Substitutions in an antibody Fv against a Polynucleobacter HPF/RaiA family protein

The target is an HPF/RaiA family ribosome-associated protein from Polynucleobacter: MNLVLEAGGVIEPEFKVFVQNRVQFSLKKLFWLVHKIKVKYSVEVHSRTACNQICSIEIQTVNCRPIEVSITAKDQRTALEMGLRKIHKLLQKTFHQSQQYGRISRRILR

The starting Fv, with heavy (HC) and light (LC) chains each numbered sequentially: VH: EVQLQQSGPELVQPGASVKISCKTSGYSITLRATHWVKQSHGKSLEWIGGIMPLFDATSYKQSFKDKATLTVDKSSSTAYMELNSLTSEDSAVYYCATDIGDYWGQGTLVTVSA VL: DILLTQSPAILSVSPGERVSFSCRASQSVLSGLHWFQQRINGSPRLLIEYASRLESGIPSRFSGSGSGTDFTLTINSVESEDIADYYCQQSLQRPMTFGSGTKLEIK

In silico complex, binder last:
Amino acid sequence: MNLVLEAGGVIEPEFKVFVQNRVQFSLKKLFWLVHKIKVKYSVEVHSRTACNQICSIEIQTVNCRPIEVSITAKDQRTALEMGLRKIHKLLQKTFHQSQQYGRISRRILR
Amino acid sequence: EVQLQQSGPELVQPGASVKISCKTSGYSITLRATHWVKQSHGKSLEWIGGIMPLFDATSYKQSFKDKATLTVDKSSSTAYMELNSLTSEDSAVYYCATDIGDYWGQGTLVTVSA
Amino acid sequence: DILLTQSPAILSVSPGERVSFSCRASQSVLSGLHWFQQRINGSPRLLIEYASRLESGIPSRFSGSGSGTDFTLTINSVESEDIADYYCQQSLQRPMTFGSGTKLEIK
């Protein structure tokens, strides 16, 4: 797995560590399904509200198909947390049934 | 630019141990998995195991669980593989590689003398 | 463990010919199959990731196709620099596994 953090401006070292810790916590049981995770921050164009921070999370999985989410929130930490919850759910859904039912019949595993 | 530089060739006696280094540059060793691969003379490649420091996680092929030990020194950006209780069947070229094999070290020849 | 069977063991062709390498998996690996080139005394070099995605810096004469269990690497017009061993690798399941390889020879 490869973790990449991108932003349009300077990212504080403390925030880089925060992102790494949150990814570690969120994907602890699922990271073997992930080849690359990219976390990208931007600011919503023309927004005058406090809710203008965009966190985009793109995952390249073991089957090549990317999973991507984009969350807008009031701050970067909130946007990341919401994005990682959504990513965790999507990864579980994509790979869940191969291990729990004893028969592999879903087209993702084929 | 991503580079993986491995330690030099090893000539060792049966029963000894060897520790192979893989010094990395151009990326954070913490944020990228390192895999180790064996290639015996004239044979295919065999995955030994992988280490992902961000998750403090190591995974081994079952046949190597008692043979190989993978570690990372973050301060020197160096991955290590230790092979113990060497036999002639352990004579091979050993590679370190990133992720799915995006980048490879130059290989380390290990020769176990009869 | 997922067994990858490569055929044939040796391909011998003339420069400019089209050549295809076969890799068959013992069970579906979806698109999680990758192709590597290894020249004599060299390290493996990634050519194709995820069955069909050409790596940056690899000549466009290389292409990959397939999904599930049957995969093909193709060189459109073989050049002398393509003399090497070619391996497929699956990354869908641990342990990751490699094919036995196909040696390309140029007449």

Nothing here was measured in a lab, so every structure and every effect is a computed prediction.

HC L54F+I100K is predicted to impair binding severely. In the starting design, our first baseline, HC Leu54 lies against target Gln20 and makes a backbone hydrogen bond to Gln24, while HC Ile100 rests on target His35. The variant cannot be placed reliably. Either the bulkier ring or the added charge could be responsible.

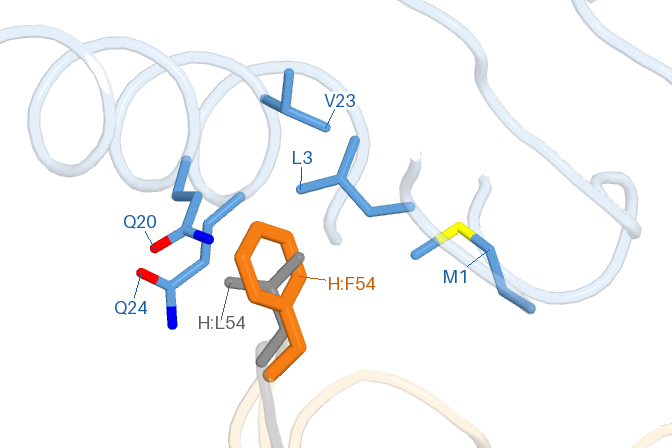
HC L54F near target Gln20 and Gln24, with the old side chain gray, the new one orange and target residues blue. Here and below, any dashes link polar atoms that lie close in one sampled model; a bond that most other predictions lack is treated as absent in the text.

HC A33G+F55V+D99Y with LC L30F ranks worse, and its binding geometry is uncertain. Baseline HC Phe55 spans target Met1, Gln24, Leu27, Lys28 and Phe31, a largely nonpolar patch that valine is probably too small to cover. Glycine might also loosen the backbone hydrogen bond between HC Ala33 and target Met1, but the four substitutions cannot be separated.

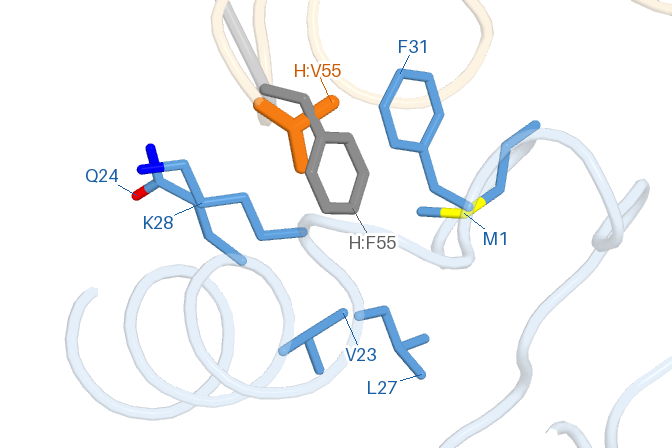
HC F55V among target Met1, Leu27, Lys28 and Phe31.

LC S31G+M96W is predicted to improve binding and becomes the baseline. LC Ser31 only grazes target Cys64, and glycine grazes Asn63 as well. At LC position 96, neither methionine nor tryptophan holds a lasting target contact, so the contacts do not explain the gain.

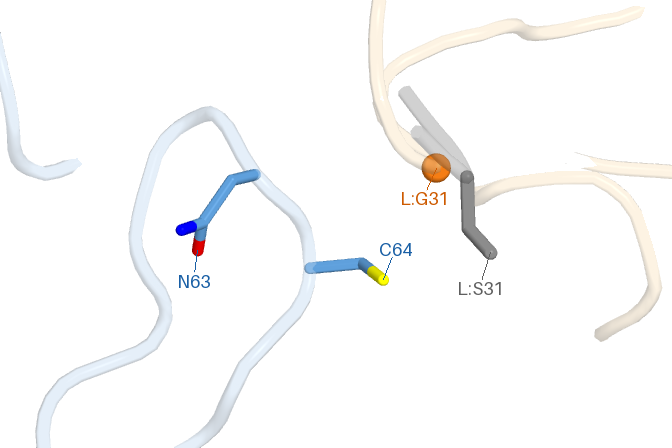
LC S31G beside target Asn63 and Cys64.

HC G50M+L54Q with LC S91Q is predicted to bind far worse, with no dependable placement. HC Gly50 has no stable target contact and LC Ser91 just brushes target Val62, so longer side chains may simply not fit. HC Leu54 has now been replaced by both an aromatic and a polar residue in losing variants, which suggests, without proving, that leucine suits the spot by target Gln20.

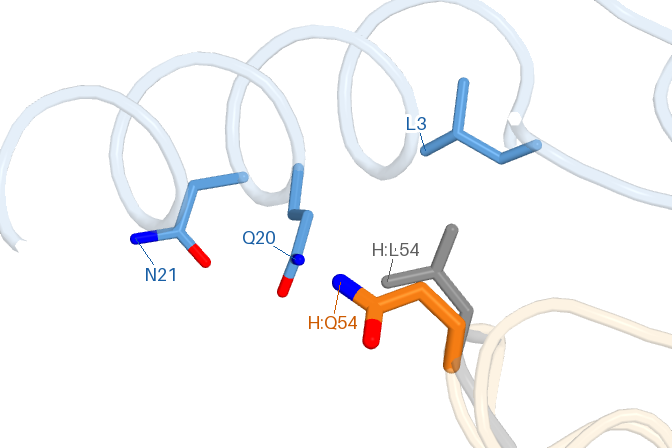
HC L54Q near target Leu3, Gln20 and Asn21.

HC L31Y+A33R with LC L92M is predicted to destabilize the complex greatly. In the baseline, HC Leu31 and Ala33 form backbone-to-backbone hydrogen bonds with target Leu3 and Met1, respectively, and LC Leu92 nestles against target Val62, Asn63 and Ile108. The variant has no trustworthy arrangement. Backbone pairing needs a close approach, which the larger HC side chains could obstruct.

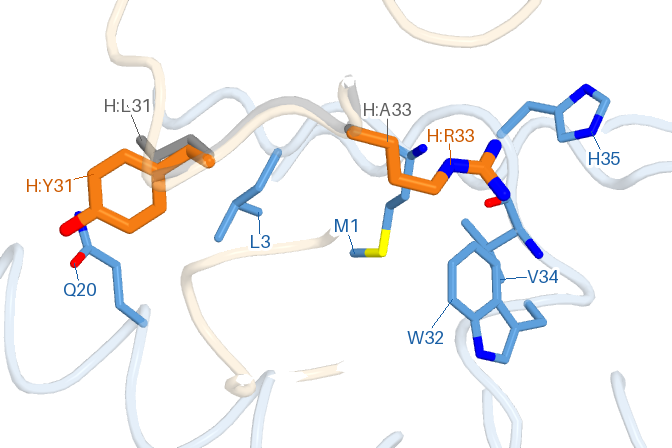
HC L31Y+A33R with target Met1, Leu3, Gln20 and Trp32.

HC L31Y with LC P95V+W96Y ranks far worse, again without a clear binding mode. Tyrosine may fit poorly where HC Leu31 sits against target Leu3 and Gln20. However, losing LC Pro95 or Trp96 could reshape their loop, even though they have little or no direct target contact.

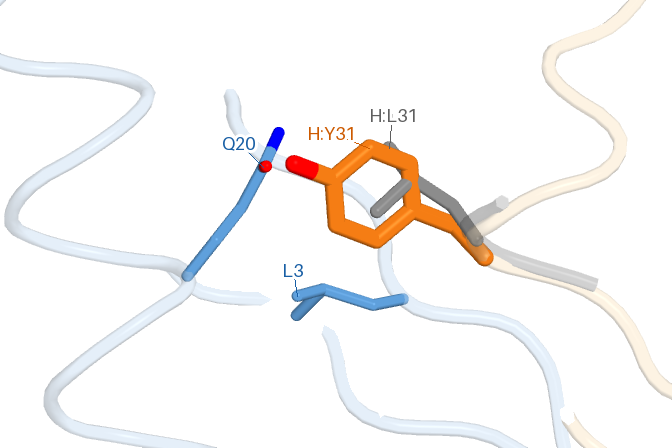
HC L31Y beside target Leu3 and Gln20.

HC I100N with LC Q27S+L92E is predicted to be very harmful. HC Asn100 loses the packing that isoleucine had on target His35. LC Glu92 merely skims target Asn63, giving up Val62 and Ile108, and LC Ser27 drops a faint contact with target Ile104. HC Asp99 gains packing on target Met1, but that apparently cannot offset making two hydrophobic contact residues polar.

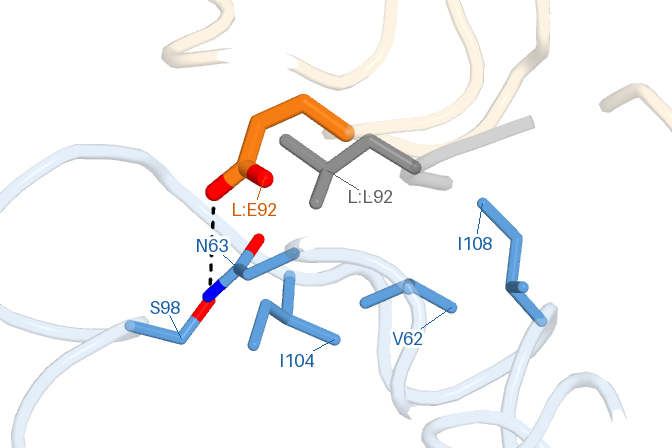
LC L92E near target Val62, Asn63 and Ile108.

LC R53G is predicted to impair binding sharply, and here a single substitution is responsible. LC Arg53 hydrogen-bonds to target Gln60 in the baseline, whereas the glycine variant cannot be positioned with confidence. The likely cost is that bond, perhaps along with added loop flexibility.

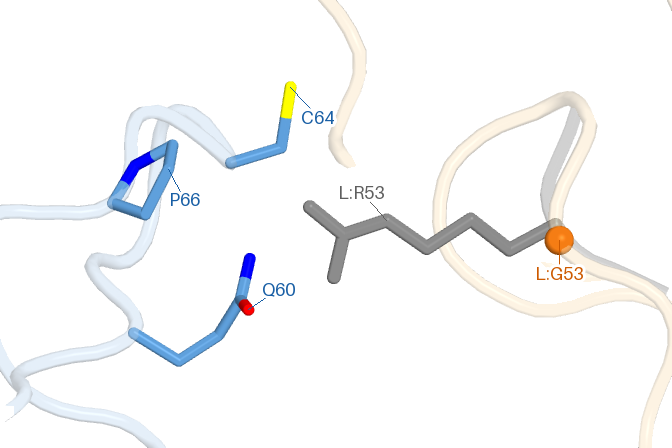
LC R53G beside target Gln60, Cys64 and Pro66.

HC A57G+T58R+S59K with LC Y50S is predicted to bind better and is carried forward. HC Lys59 keeps serine's packing on target Trp32, HC Arg58 newly brushes that ring, and HC Gly57 weakens alanine's contact with target Phe31. LC Ser50 gives up tyrosine's hydrogen bond to target His35 and its packing on His35, Gln60 and Cys64. Elsewhere, HC Leu54 gains packing on target Gln24. Long cationic side chains can suit a tryptophan face, but no one substitution can be credited.

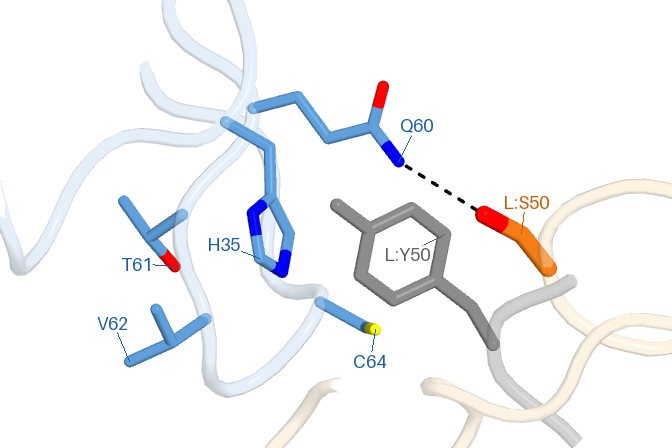
LC Y50S with target His35, Gln60 and Cys64.

HC G50P+F55L ranks far worse and yields no reliable complex. Baseline HC Phe55 covers its broad patch, including target Val23, and leucine keeps the hydrophobicity without the flat ring. Proline could also distort the backbone at HC Gly50, which lightly touches target Trp32.

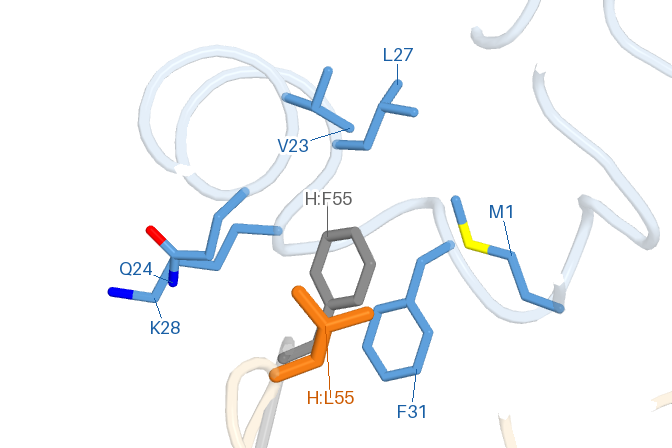
HC F55L among target Met1, Val23, Leu27 and Phe31.

LC R94F is predicted to stabilize the complex and joins the baseline. Arginine and phenylalanine both lie against target Trp32, and HC Met52 now packs there too. A rigid aromatic ring probably makes a better partner for this tryptophan than a flexible, charged side chain at this position.

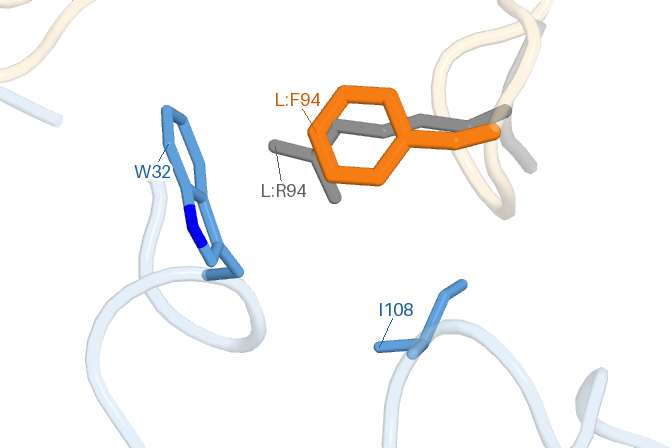
LC R94F next to target Trp32 and Ile108.

LC L30M is predicted to be harmless but no help, so the baseline stays. Methionine rests on target Asn63 just as leucine does, a like-for-like nonpolar swap.

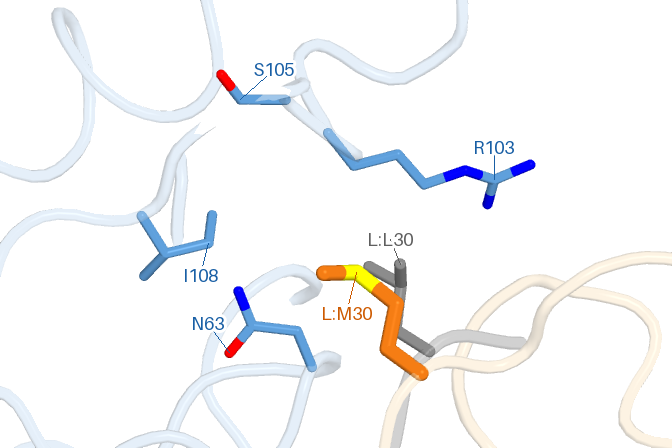
LC L30M near target Asn63, Arg103 and Ile108.

HC D99E with LC L30G+E55K is predicted to be helpful, and all three substitutions are kept. HC Asp99 only packs against target Asn2, whereas Glu99, one methylene longer, hydrogen-bonds to the Met1 backbone and to His35 and packs against both. Target His35 also gains a backbone hydrogen bond with LC Ser91 and packing from LC Trp96. LC Gly30 retains little contact with target Asn63, and neither residue at LC position 55 engages the target consistently. The glutamate's reach is the most plausible explanation, though it is not tested alone.

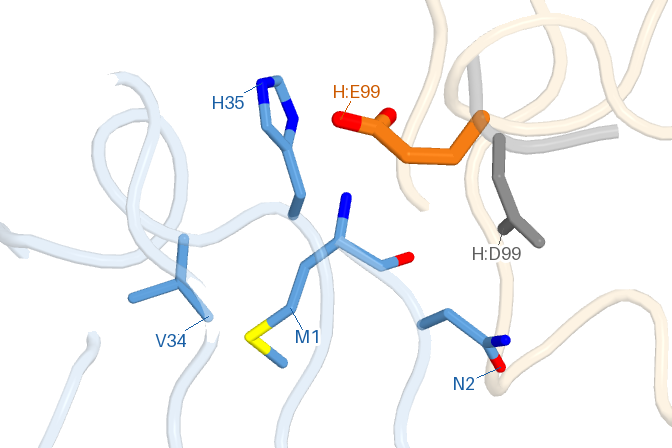
HC D99E with target Met1, Asn2 and His35.

LC G31N ranks about level with the baseline and is not adopted. Asparagine, like glycine, only skims target Asn63 and Cys64, so its amide seems to find nothing useful to do.

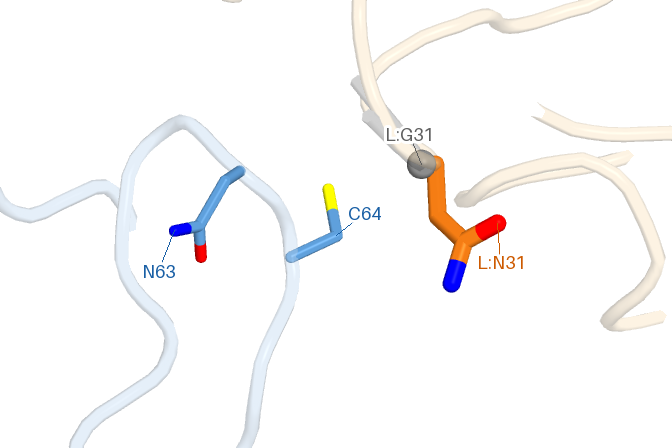
LC G31N beside target Asn63 and Cys64.

HC A33T+F55Y with LC V29Q+L92V is predicted to bind much worse. The Fv shifts on the target. HC Thr33 meets target Trp32 instead of pairing with Met1, HC Leu31 switches its backbone partner from target Leu3 to Met1, and HC Arg32 leaves target Asn2. HC Tyr55 hydrogen-bonds to the target Gln24 backbone but keeps packing only on Lys28 and Phe31. LC Val92 loses target Val62, which HC Ile100 picks up, and LC Gln29 stays marginal. The new contacts apparently do not make up for the displaced backbone pairing and smaller hydrophobic patch.

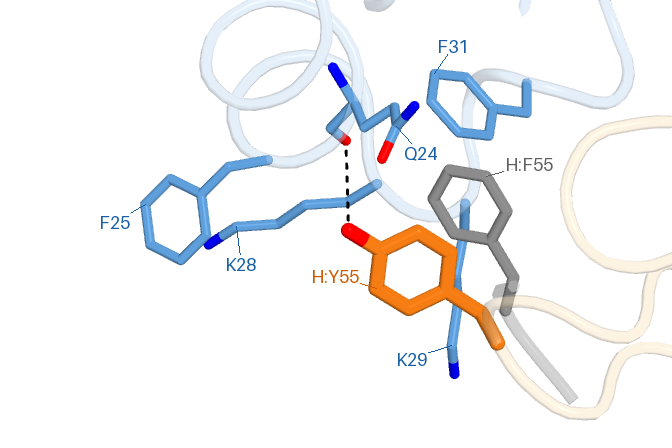
HC F55Y with target Gln24, Lys28 and Phe31.

The best design overall carries HC A57G+T58R+S59K+D99E and LC L30G+S31G+Y50S+E55K+R94F+M96W. It ranks far better than the start and has a confidently modelled interface.

Its sequence is: VH: EVQLQQSGPELVQPGASVKISCKTSGYSITLRATHWVKQSHGKSLEWIGGIMPLFDGRKYKQSFKDKATLTVDKSSSTAYMELNSLTSEDSAVYYCATEIGDYWGQGTLVTVSA VL: DILLTQSPAILSVSPGERVSFSCRASQSVGGGLHWFQQRINGSPRLLIESASRLKSGIPSRFSGSGSGTDFTLTINSVESEDIADYYCQQSLQFPWTFGSGTKLEIK

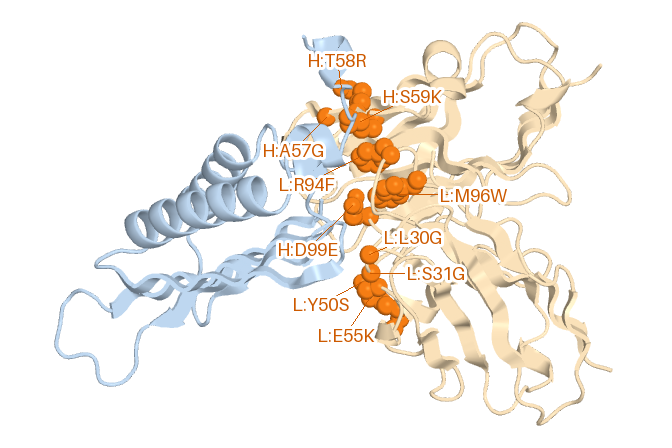
The final complex, with the target pale blue, the binder pale orange and side chains that differ from the start as orange spheres.

For this target, the predictions favor backbone pairing with its Met1 and Leu3 through HC Ala33 and Leu31, plus HC Leu54 and Phe55 along the helix from target Gln20 to Phe31. Target Trp32 takes an aromatic at LC position 94, with HC Lys59 alongside. Target His35 is best served by a mix: hydrogen bonds from HC Glu99 and LC Ser91, and nonpolar packing from HC Ile100 and LC Trp96. LC Leu92 covers target Val62 and Asn63. Target Gln60 takes polar partners, LC Glu49 and Ser50 in the final model, while LC positions 30 and 31 appear tolerant.

The clearest thing to avoid is glycine in place of LC Arg53. On weaker evidence from combined substitutions, the predictions also disfavor bulk at HC positions 31, 33 and 50, replacing HC Leu54 or Phe55, and polar residues at HC position 100 or LC position 92.